# A nanobody against the protease Prp, mutant by mutant

The surface this nanobody covered on the ribosomal processing cysteine protease Prp, from Lactobacillaceae, consisted mainly of a helical face and a neighbouring strand, with both charged and hydrophobic side chains. Every structure and outcome here was computed, and none was confirmed by experiment.

Target: MIETRRFNERQVSIRASGHAGFDLPGKDIVCAAVSILLEHTTQNLTSCRVNDDGINYKADVLNIDEGDKRLLRALGNTLATIAHQYPDNLSFTTKG

Starting nanobody: EVQLLESGGGLVQPGGSLRLSCAASGFNFSYSVMSWVRQAPGKGPEWVSGIRSGLLATYYARSVEGRFTISRDNSKNTLYLQMNSLRAEDTAVYYCAKVLYYEPKGGYFEPSHRGQGTLVTVSS

Computed backbone of the complex, before any changes:
Amino acid sequence: MIETRRFNERQVSIRASGHAGFDLPGKDIVCAAVSILLEHTTQNLTSCRVNDDGINYKADVLNIDEGDKRLLRALGNTLATIAHQYPDNLSFTTKG
Amino acid sequence: EVQLLESGGGLVQPGGSLRLSCAASGFNFSYSVMSWVRQAPGKGPEWVSGIRSGLLATYYARSVEGRFTISRDNSKNTLYLQMNSLRAEDTAVYYCAKVLYYEPKGGYFEPSHRGQGTLVTVSS
Repeated sequence: MIETRRFNERQVSIRASGHAGFDLPGKDIVCAAVSILLEHTTQNLTSCRVNDDGINYKADVLNIDEGDKRLLRALGNTLATIAHQYPDNLSFTTKG
Repeated sequence: EVQLLESGGGLVQPGGSLRLSCAASGFNFSYSVMSWVRQAPGKGPEWVSGIRSGLLATYYARSVEGRFTISRDNSKNTLYLQMNSLRAEDTAVYYCAKVLYYEPKGGYFEPSHRGQGTLVTVSS
């Protein structure tokens, strides 16, 4: 399950959870795809802090500029597409 | 209980190499973000390298990039640091750490637990 929550114009939180770590090779294809999307996105945002214990993932995104907004929108669009195609493997929601 | 046991430290000449190991137990190593931190005599802790549990996962401090390689073997619950082209300023106690959080661009990794350390001395 993945949730994005917007707190204001400059702050967003991305949360993800599952039974296996998002970055583990050899897991199901949906898990691998989500892990790469989150890694790609968080490495390219202006300012981001990641808490990741392998079960629960949280990225706190700060100082969002227009480039960051575009990147977060692209992430959300792709996650929504995956969740539609693989509803048993991924659910995706947006709040705020 | 999280346990981290470092080994492989020693005395080496400048330009030499060492490989550090960290045996991990008491937590799910395969799913954990791990790092190496070092502390030189008279200095505060310095983050060296970090590794996530999956692909595209390694991070290095600028001072060691290109010389050190972090790796892990999840089947053995072991973290490694290969240190090449060692310099006198690399002299420190090296600690294996389980990571609480990190900043992907900033290179900041906050440990939740660390081991007792292994001493690396780079000296003529």

Numbering is sequential along each chain and follows no antibody scheme. At the start, the binder's CDR1 loop lay near target A20 and L24, CDR2 met target D23, I36 and E39, and CDR3 ran along the target strand around V50. Each mutant was made from, and compared with, the best design so far, called the incumbent.

## L100M and Y102K

The binder bearing L100M and Y102K was predicted to engage the target far less tightly than the incumbent. In CDR3, Y102 had rested against target V50 and shared a backbone hydrogen bond with it, while L100 only grazed target N51 and D52. The mutant could not be placed reliably, so its contacts were unknown.

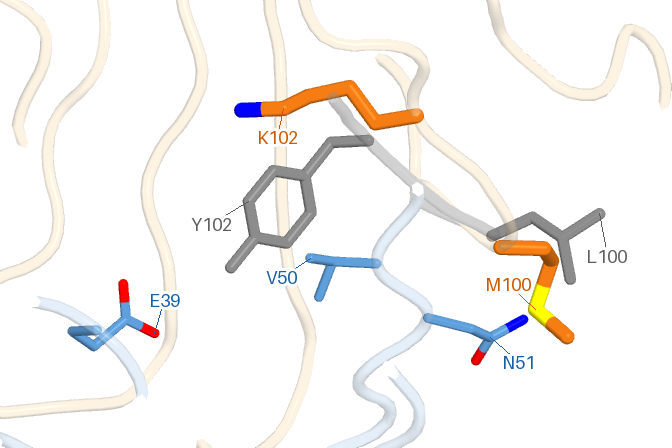
Y102K and L100M near target E39, V50 and N51, with old side chains gray, new ones orange and target residues blue. Only one of the repeated predictions is pictured each time, with dashes for its possible hydrogen bonds; the description keeps to bonds found in a majority of the models.

## S53N and Y102P

What S53N and Y102P did was sharply reduce predicted binding. S53 in CDR2 had only brushed target D23 and L24. Proline lacks both an aromatic ring and an amide hydrogen, so it may have disrupted the pairing with target V50, though no dependable pose emerged to show this.

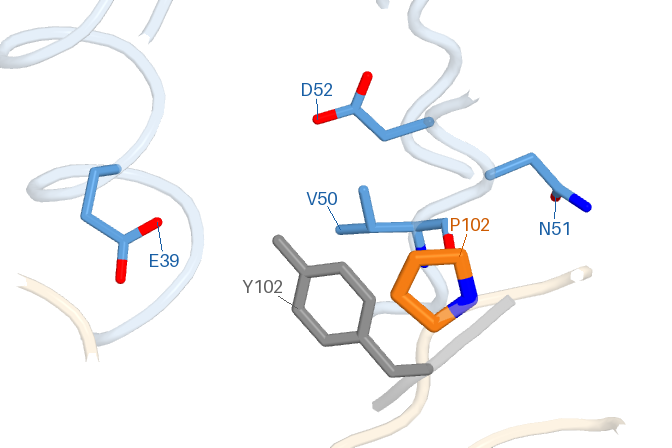
Y102P laid onto the incumbent's pose, near target V50, N51 and D52.

## L56H and Y101E

The modelled interface with L56H and Y101E was likely far worse than the incumbent's. Binder L56 had packed against target I36, and Y101 against target R49 and N51. A polar histidine may have suited that isoleucine poorly, but the mutant's placement was uncertain and neither mutation was isolated.

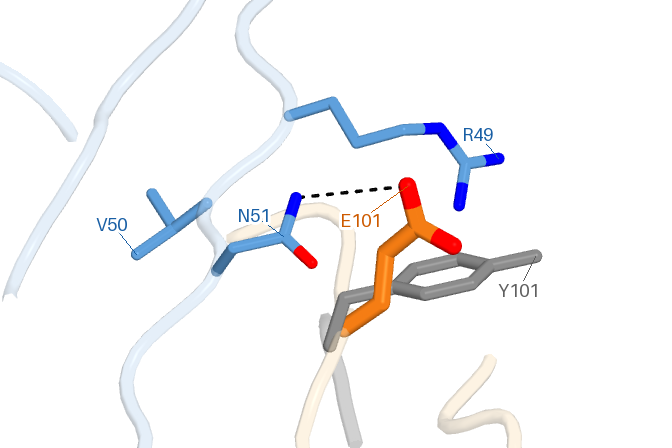
Y101E beside target R49, V50 and N51.

## L55Y and Y101L

With L55Y and Y101L, the binder was expected to hold the target less tightly than the incumbent did. A bulkier residue replaced the CDR2 leucine touching target I36, and a smaller one replaced the ring on target R49 and N51. No trustworthy pose showed which mattered.

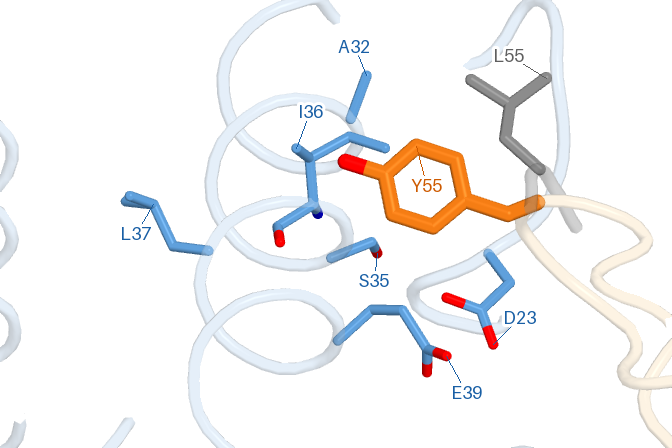
L55Y laid onto the incumbent's pose, near target S35, I36 and E39.

## Y102L

Y102L alone greatly reduced computed binding and left no reliable pose. Leucine is hydrophobic and can make the same backbone hydrogen bond with target V50, so the loss suggested that the tyrosine side chain itself mattered, through its flat ring, its hydroxyl or both.

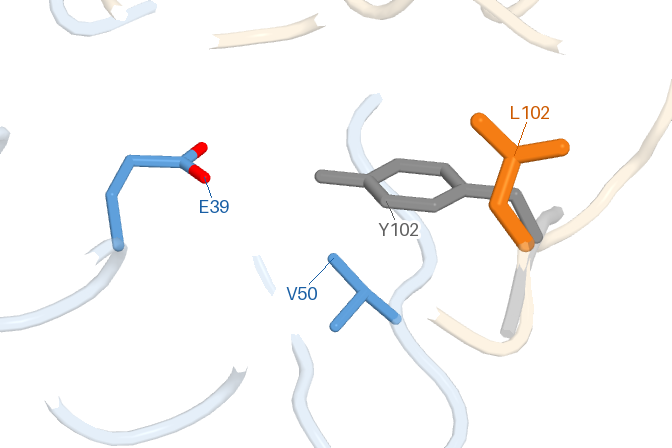
Y102L beside target E39 and V50.

## S53R and P104I

For S53R and P104I, the predicted interface was likely worse than the incumbent's. Binder S53 had contributed little contact, whereas P104 nestled between helix and strand against target T42, Q43 and V50. Proline's rigidity may have shaped CDR3, but with no settled pose, the large new arginine was also a suspect.

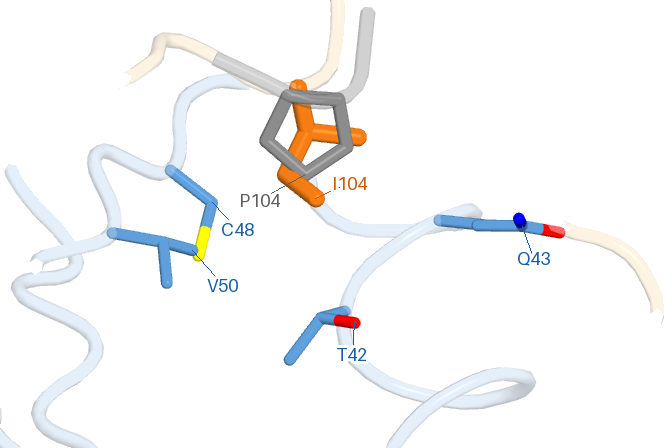
P104I among target T42, Q43, C48 and V50.

## Y31L and P104V

The binder carrying Y31L and P104V was predicted to engage less tightly than the incumbent. Y31 in CDR1 had spread across target A20, G21, L24 and G54, a patch that leucine might cover less fully. The CDR3 proline was removed too, and the new contacts could not be established.

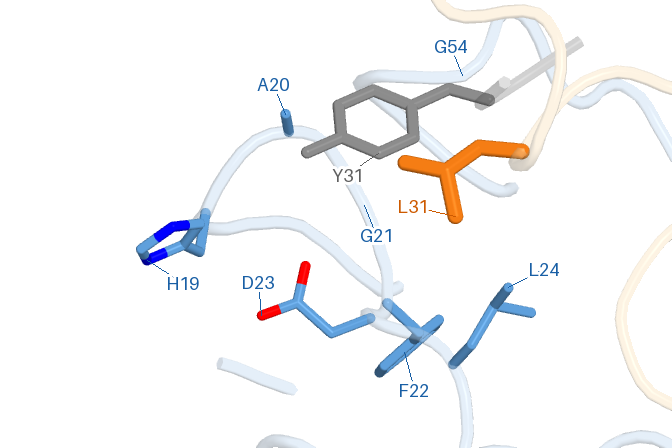
Y31L near target A20, G21, L24 and G54.

## Y31H and P104S

Together, Y31H and P104S reduced modelled binding. Histidine kept a smaller ring in CDR1, while serine offered little hydrophobic surface to target V50. The pose was again unresolved. All three mutants lacking binder P104 fared worse, but each carried a second mutation.

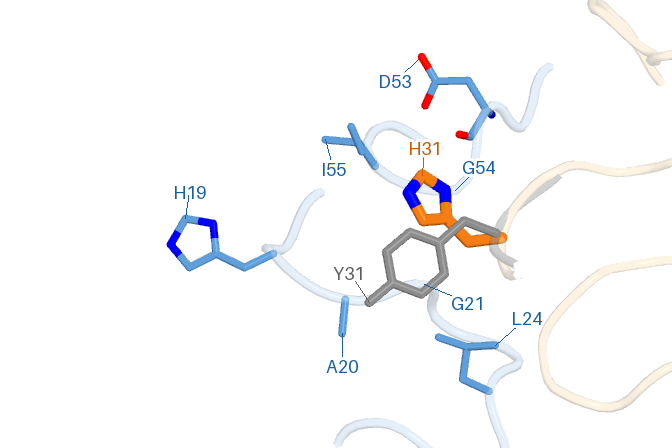
Y31H laid onto the incumbent's pose, near target A20, G21 and L24.

## R52T and Y101E

The computed interface with R52T and Y101E was likely better than the incumbent's, and this mutant replaced the starting design. In CDR2, R52 had formed salt bridges with target D23, E39 and D52, whereas the short threonine hydrogen-bonded to E39. Binder E101 kept the packing against target R49 and N51 and added a hydrogen bond to N51.

The pose also shifted. The backbones of binder G54 and L55 gained hydrogen bonds to target E39, and L55 packed against it. Binder Y31 left target G54, V33 left target D52, and Y59 lost its bond to target E39. Removing the long arginine may have let CDR2 settle against the helix, although the two mutations shared this result.

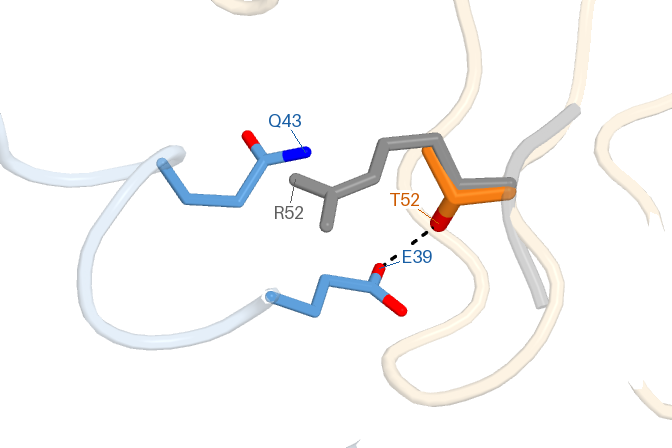
R52T near target E39 and Q43, with the old binder laid onto the new pose.

## L100D and Y102T

The binder bearing L100D and Y102T was expected to engage far less tightly than the new incumbent. In the shifted pose, L100 lay against target N51 and D53 and paired its backbone with target D52, while Y102 still held target V50. Placing aspartate near acidic residues and removing the ring were both plausible costs, but no credible pose was found.

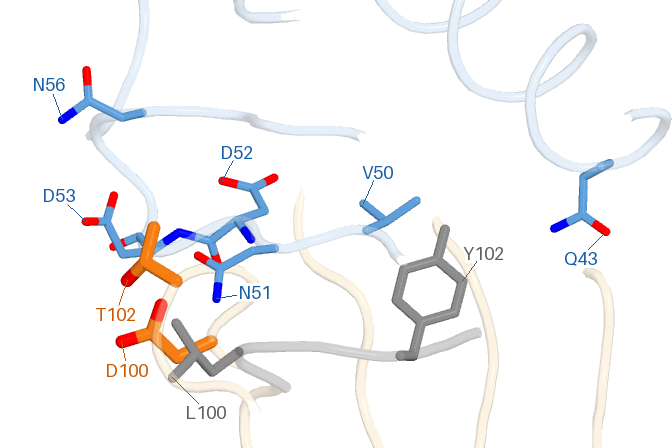
Y102T and L100D laid onto the incumbent's pose, near target V50, N51, D52 and D53.

## G54H

What G54H did was boost predicted binding, and it was carried forward. The binder's glycine had offered only a backbone hydrogen bond to target E39. Histidine kept that, added a side-chain bond to E39 and leaned on target I36, apparently filling unused space along the helix. Binder Y31 also gained contact with target A32.

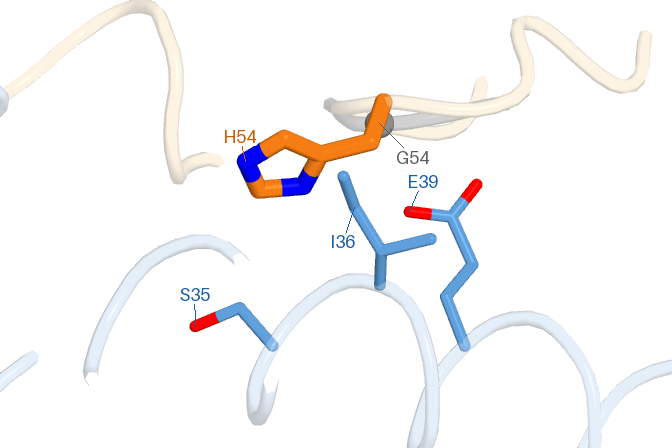
G54H beside target S35, I36 and E39.

## E103M

With E103M, the modelled interface was likely far worse than the incumbent's. E103 in CDR3 had lain against target R49 and formed a salt bridge with it. Methionine cannot pair charges, but without a reliable pose, the contacts did not establish why the loss was so large.

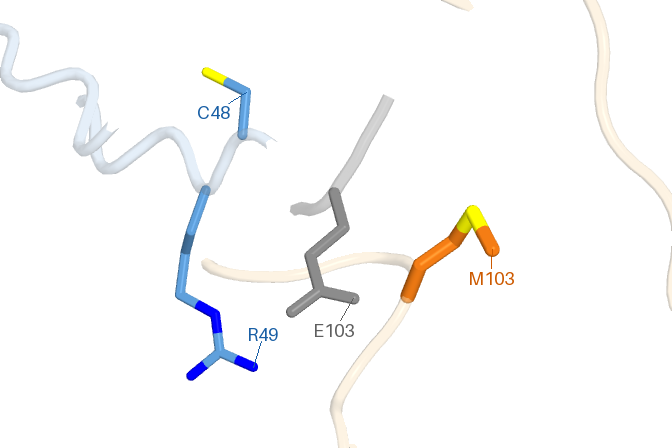
E103M laid onto the incumbent's pose, near target C48 and R49.

## H54P and Y102R

The binder with H54P and Y102R was predicted to grip far less tightly than the incumbent. Proline removed the hydrogen-bond donors that binder position 54 could offer target E39, and arginine replaced the ring on target V50. Either could have explained why the mutant found no convincing placement.

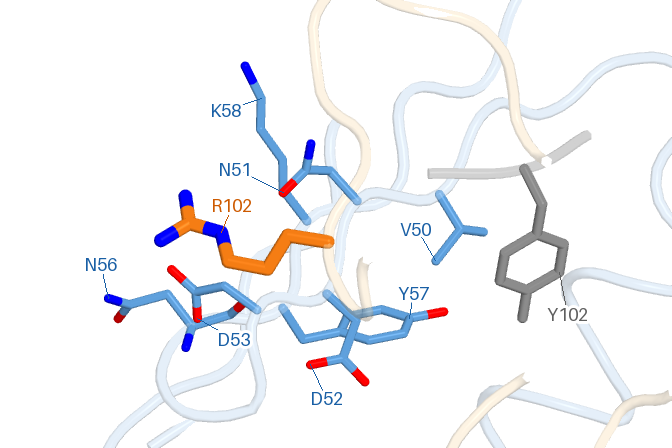
Y102R laid onto the incumbent's pose, near target V50, N51 and D52.

## E101I

E101I left computed binding essentially as it was, and the incumbent stayed. Isoleucine packed against target R49 and N51 as glutamate had, suggesting that this CDR3 position did not need a negative charge despite the nearby arginine.

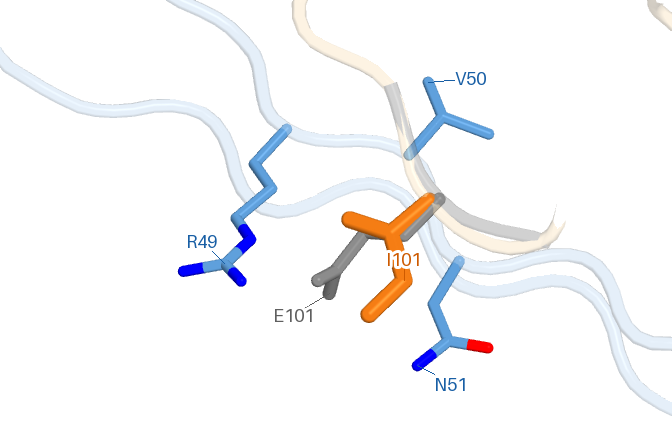
E101I beside target R49, V50 and N51.

## E101T

The predicted interface for E101T was likely about equal to the incumbent's, so glutamate was retained. Threonine touched target R49 and hydrogen-bonded to target N51. A small polar side chain thus appeared to serve as well as a charged or hydrophobic one.

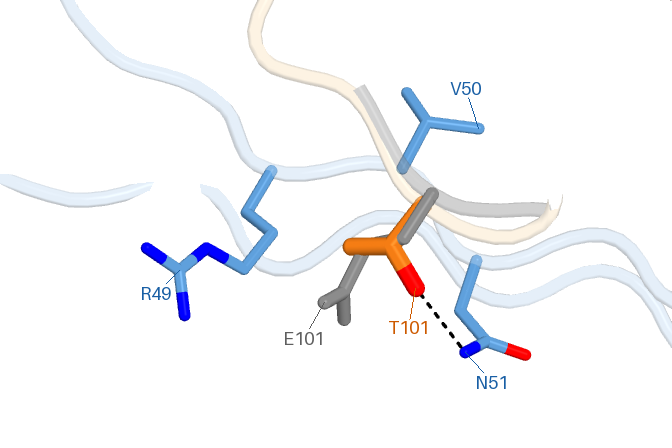
E101T beside target R49, V50 and N51.

## T52S and H54F

The binder bearing T52S and H54F was expected to engage about as tightly as the incumbent and was not adopted. Serine preserved threonine's hydrogen bonds to target E39 and Q43, though not its packing on E39. Phenylalanine kept the backbone bond to E39 and covered target S35 and I36, perhaps making up for histidine's lost side-chain bond.

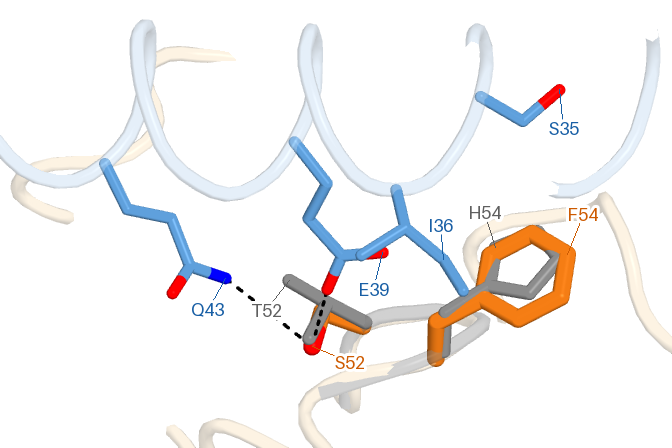
H54F and T52S near target S35, I36, E39 and Q43.

## E101Y

E101Y, which restored the starting residue, reduced predicted binding. Tyrosine still contacted target R49 and N51, but packing was lost between binder Y31 and target A32, L100 and target N51, and P104 and target Q43. The bulky ring may have disturbed the binder's seating, which suggested that Y101E had contributed to the earlier gain.

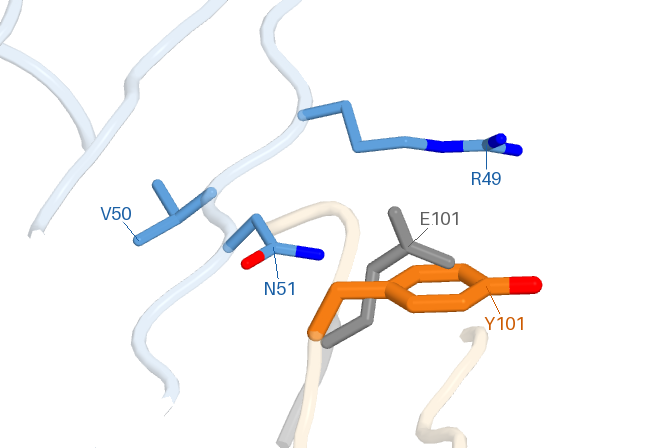
E101Y beside target R49, V50 and N51.

## T52S and E103Y

The computed interface with T52S and E103Y was likely on a par with that of the incumbent, which stayed. Serine again bonded to target E39 and Q43. Tyrosine lay against target R49 without a salt bridge, and binder E101 lost its packing on target N51. The bridge therefore seemed replaceable, perhaps because an aromatic ring can interact with arginine more favorably than methionine can.

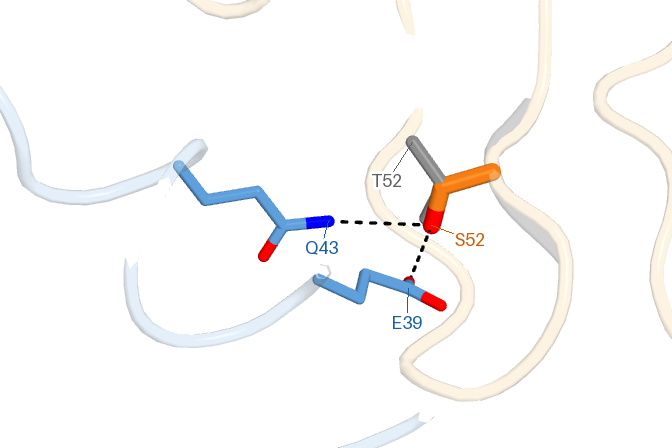
T52S beside target E39 and Q43.

## L55S and A57T

The binder carrying L55S and A57T was predicted to engage more tightly than the incumbent and took its place. In CDR2, serine gave up leucine's backbone bond to target E39 and its packing on E39 and H40, keeping only a glancing contact. Threonine hydrogen-bonded to target Q43, which alanine had scarcely reached. Binder S53 gained a backbone bond to target E39, while H54 bonded to target S35 and packed against E39. The loop apparently resettled on the helix, and neither mutation could be credited alone.

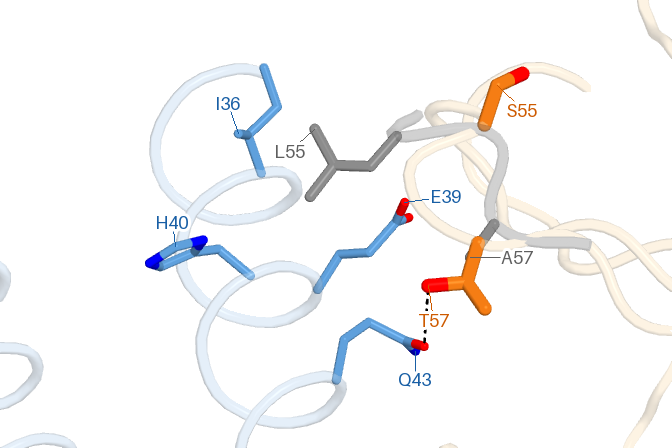
L55S and A57T near target I36, E39, H40 and Q43.

## R52T, G54H, L55S, A57T and Y101E together

The best design overall carried these five mutations and was predicted to bind far better than the start, with moderate confidence in its modelled interface.

Final nanobody: EVQLLESGGGLVQPGGSLRLSCAASGFNFSYSVMSWVRQAPGKGPEWVSGITSHSLTTYYARSVEGRFTISRDNSKNTLYLQMNSLRAEDTAVYYCAKVLEYEPKGGYFEPSHRGQGTLVTVSS

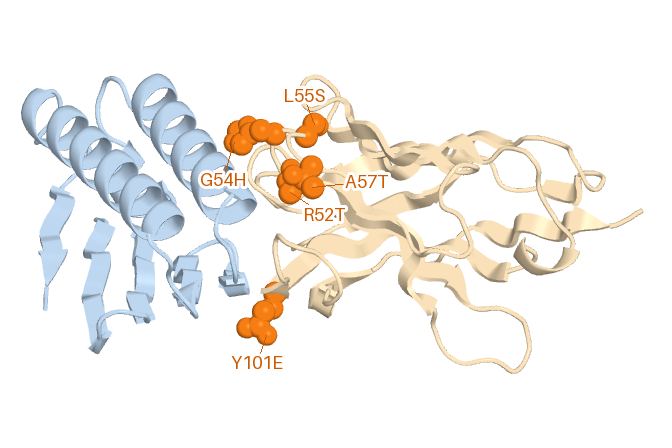
The final complex, with the target pale blue, the binder pale orange and side chains that differ from the start as orange spheres.

Along the target strand, the predictions favored a CDR3 that paired backbones through binder L100 and Y102. Tyrosine at 102 was the clearest preference, since every mutant lacking it fared far worse, including the single change to leucine. Position 101 accepted glutamate, isoleucine or threonine. Position 103, facing target R49, suited glutamate or, alongside T52S, tyrosine. Keeping binder Y31 and P104 looked prudent, on evidence from paired mutations only.

Along the helix, they favored a CDR2 offering hydrogen bonds to target E39 and Q43, with a small hydroxyl side chain at binder position 52, a ring at 54 against target I36, and serine at 55 together with threonine at 57. The binder changes they discouraged most directly were tyrosine at 101, methionine at 103 and the loss of Y102.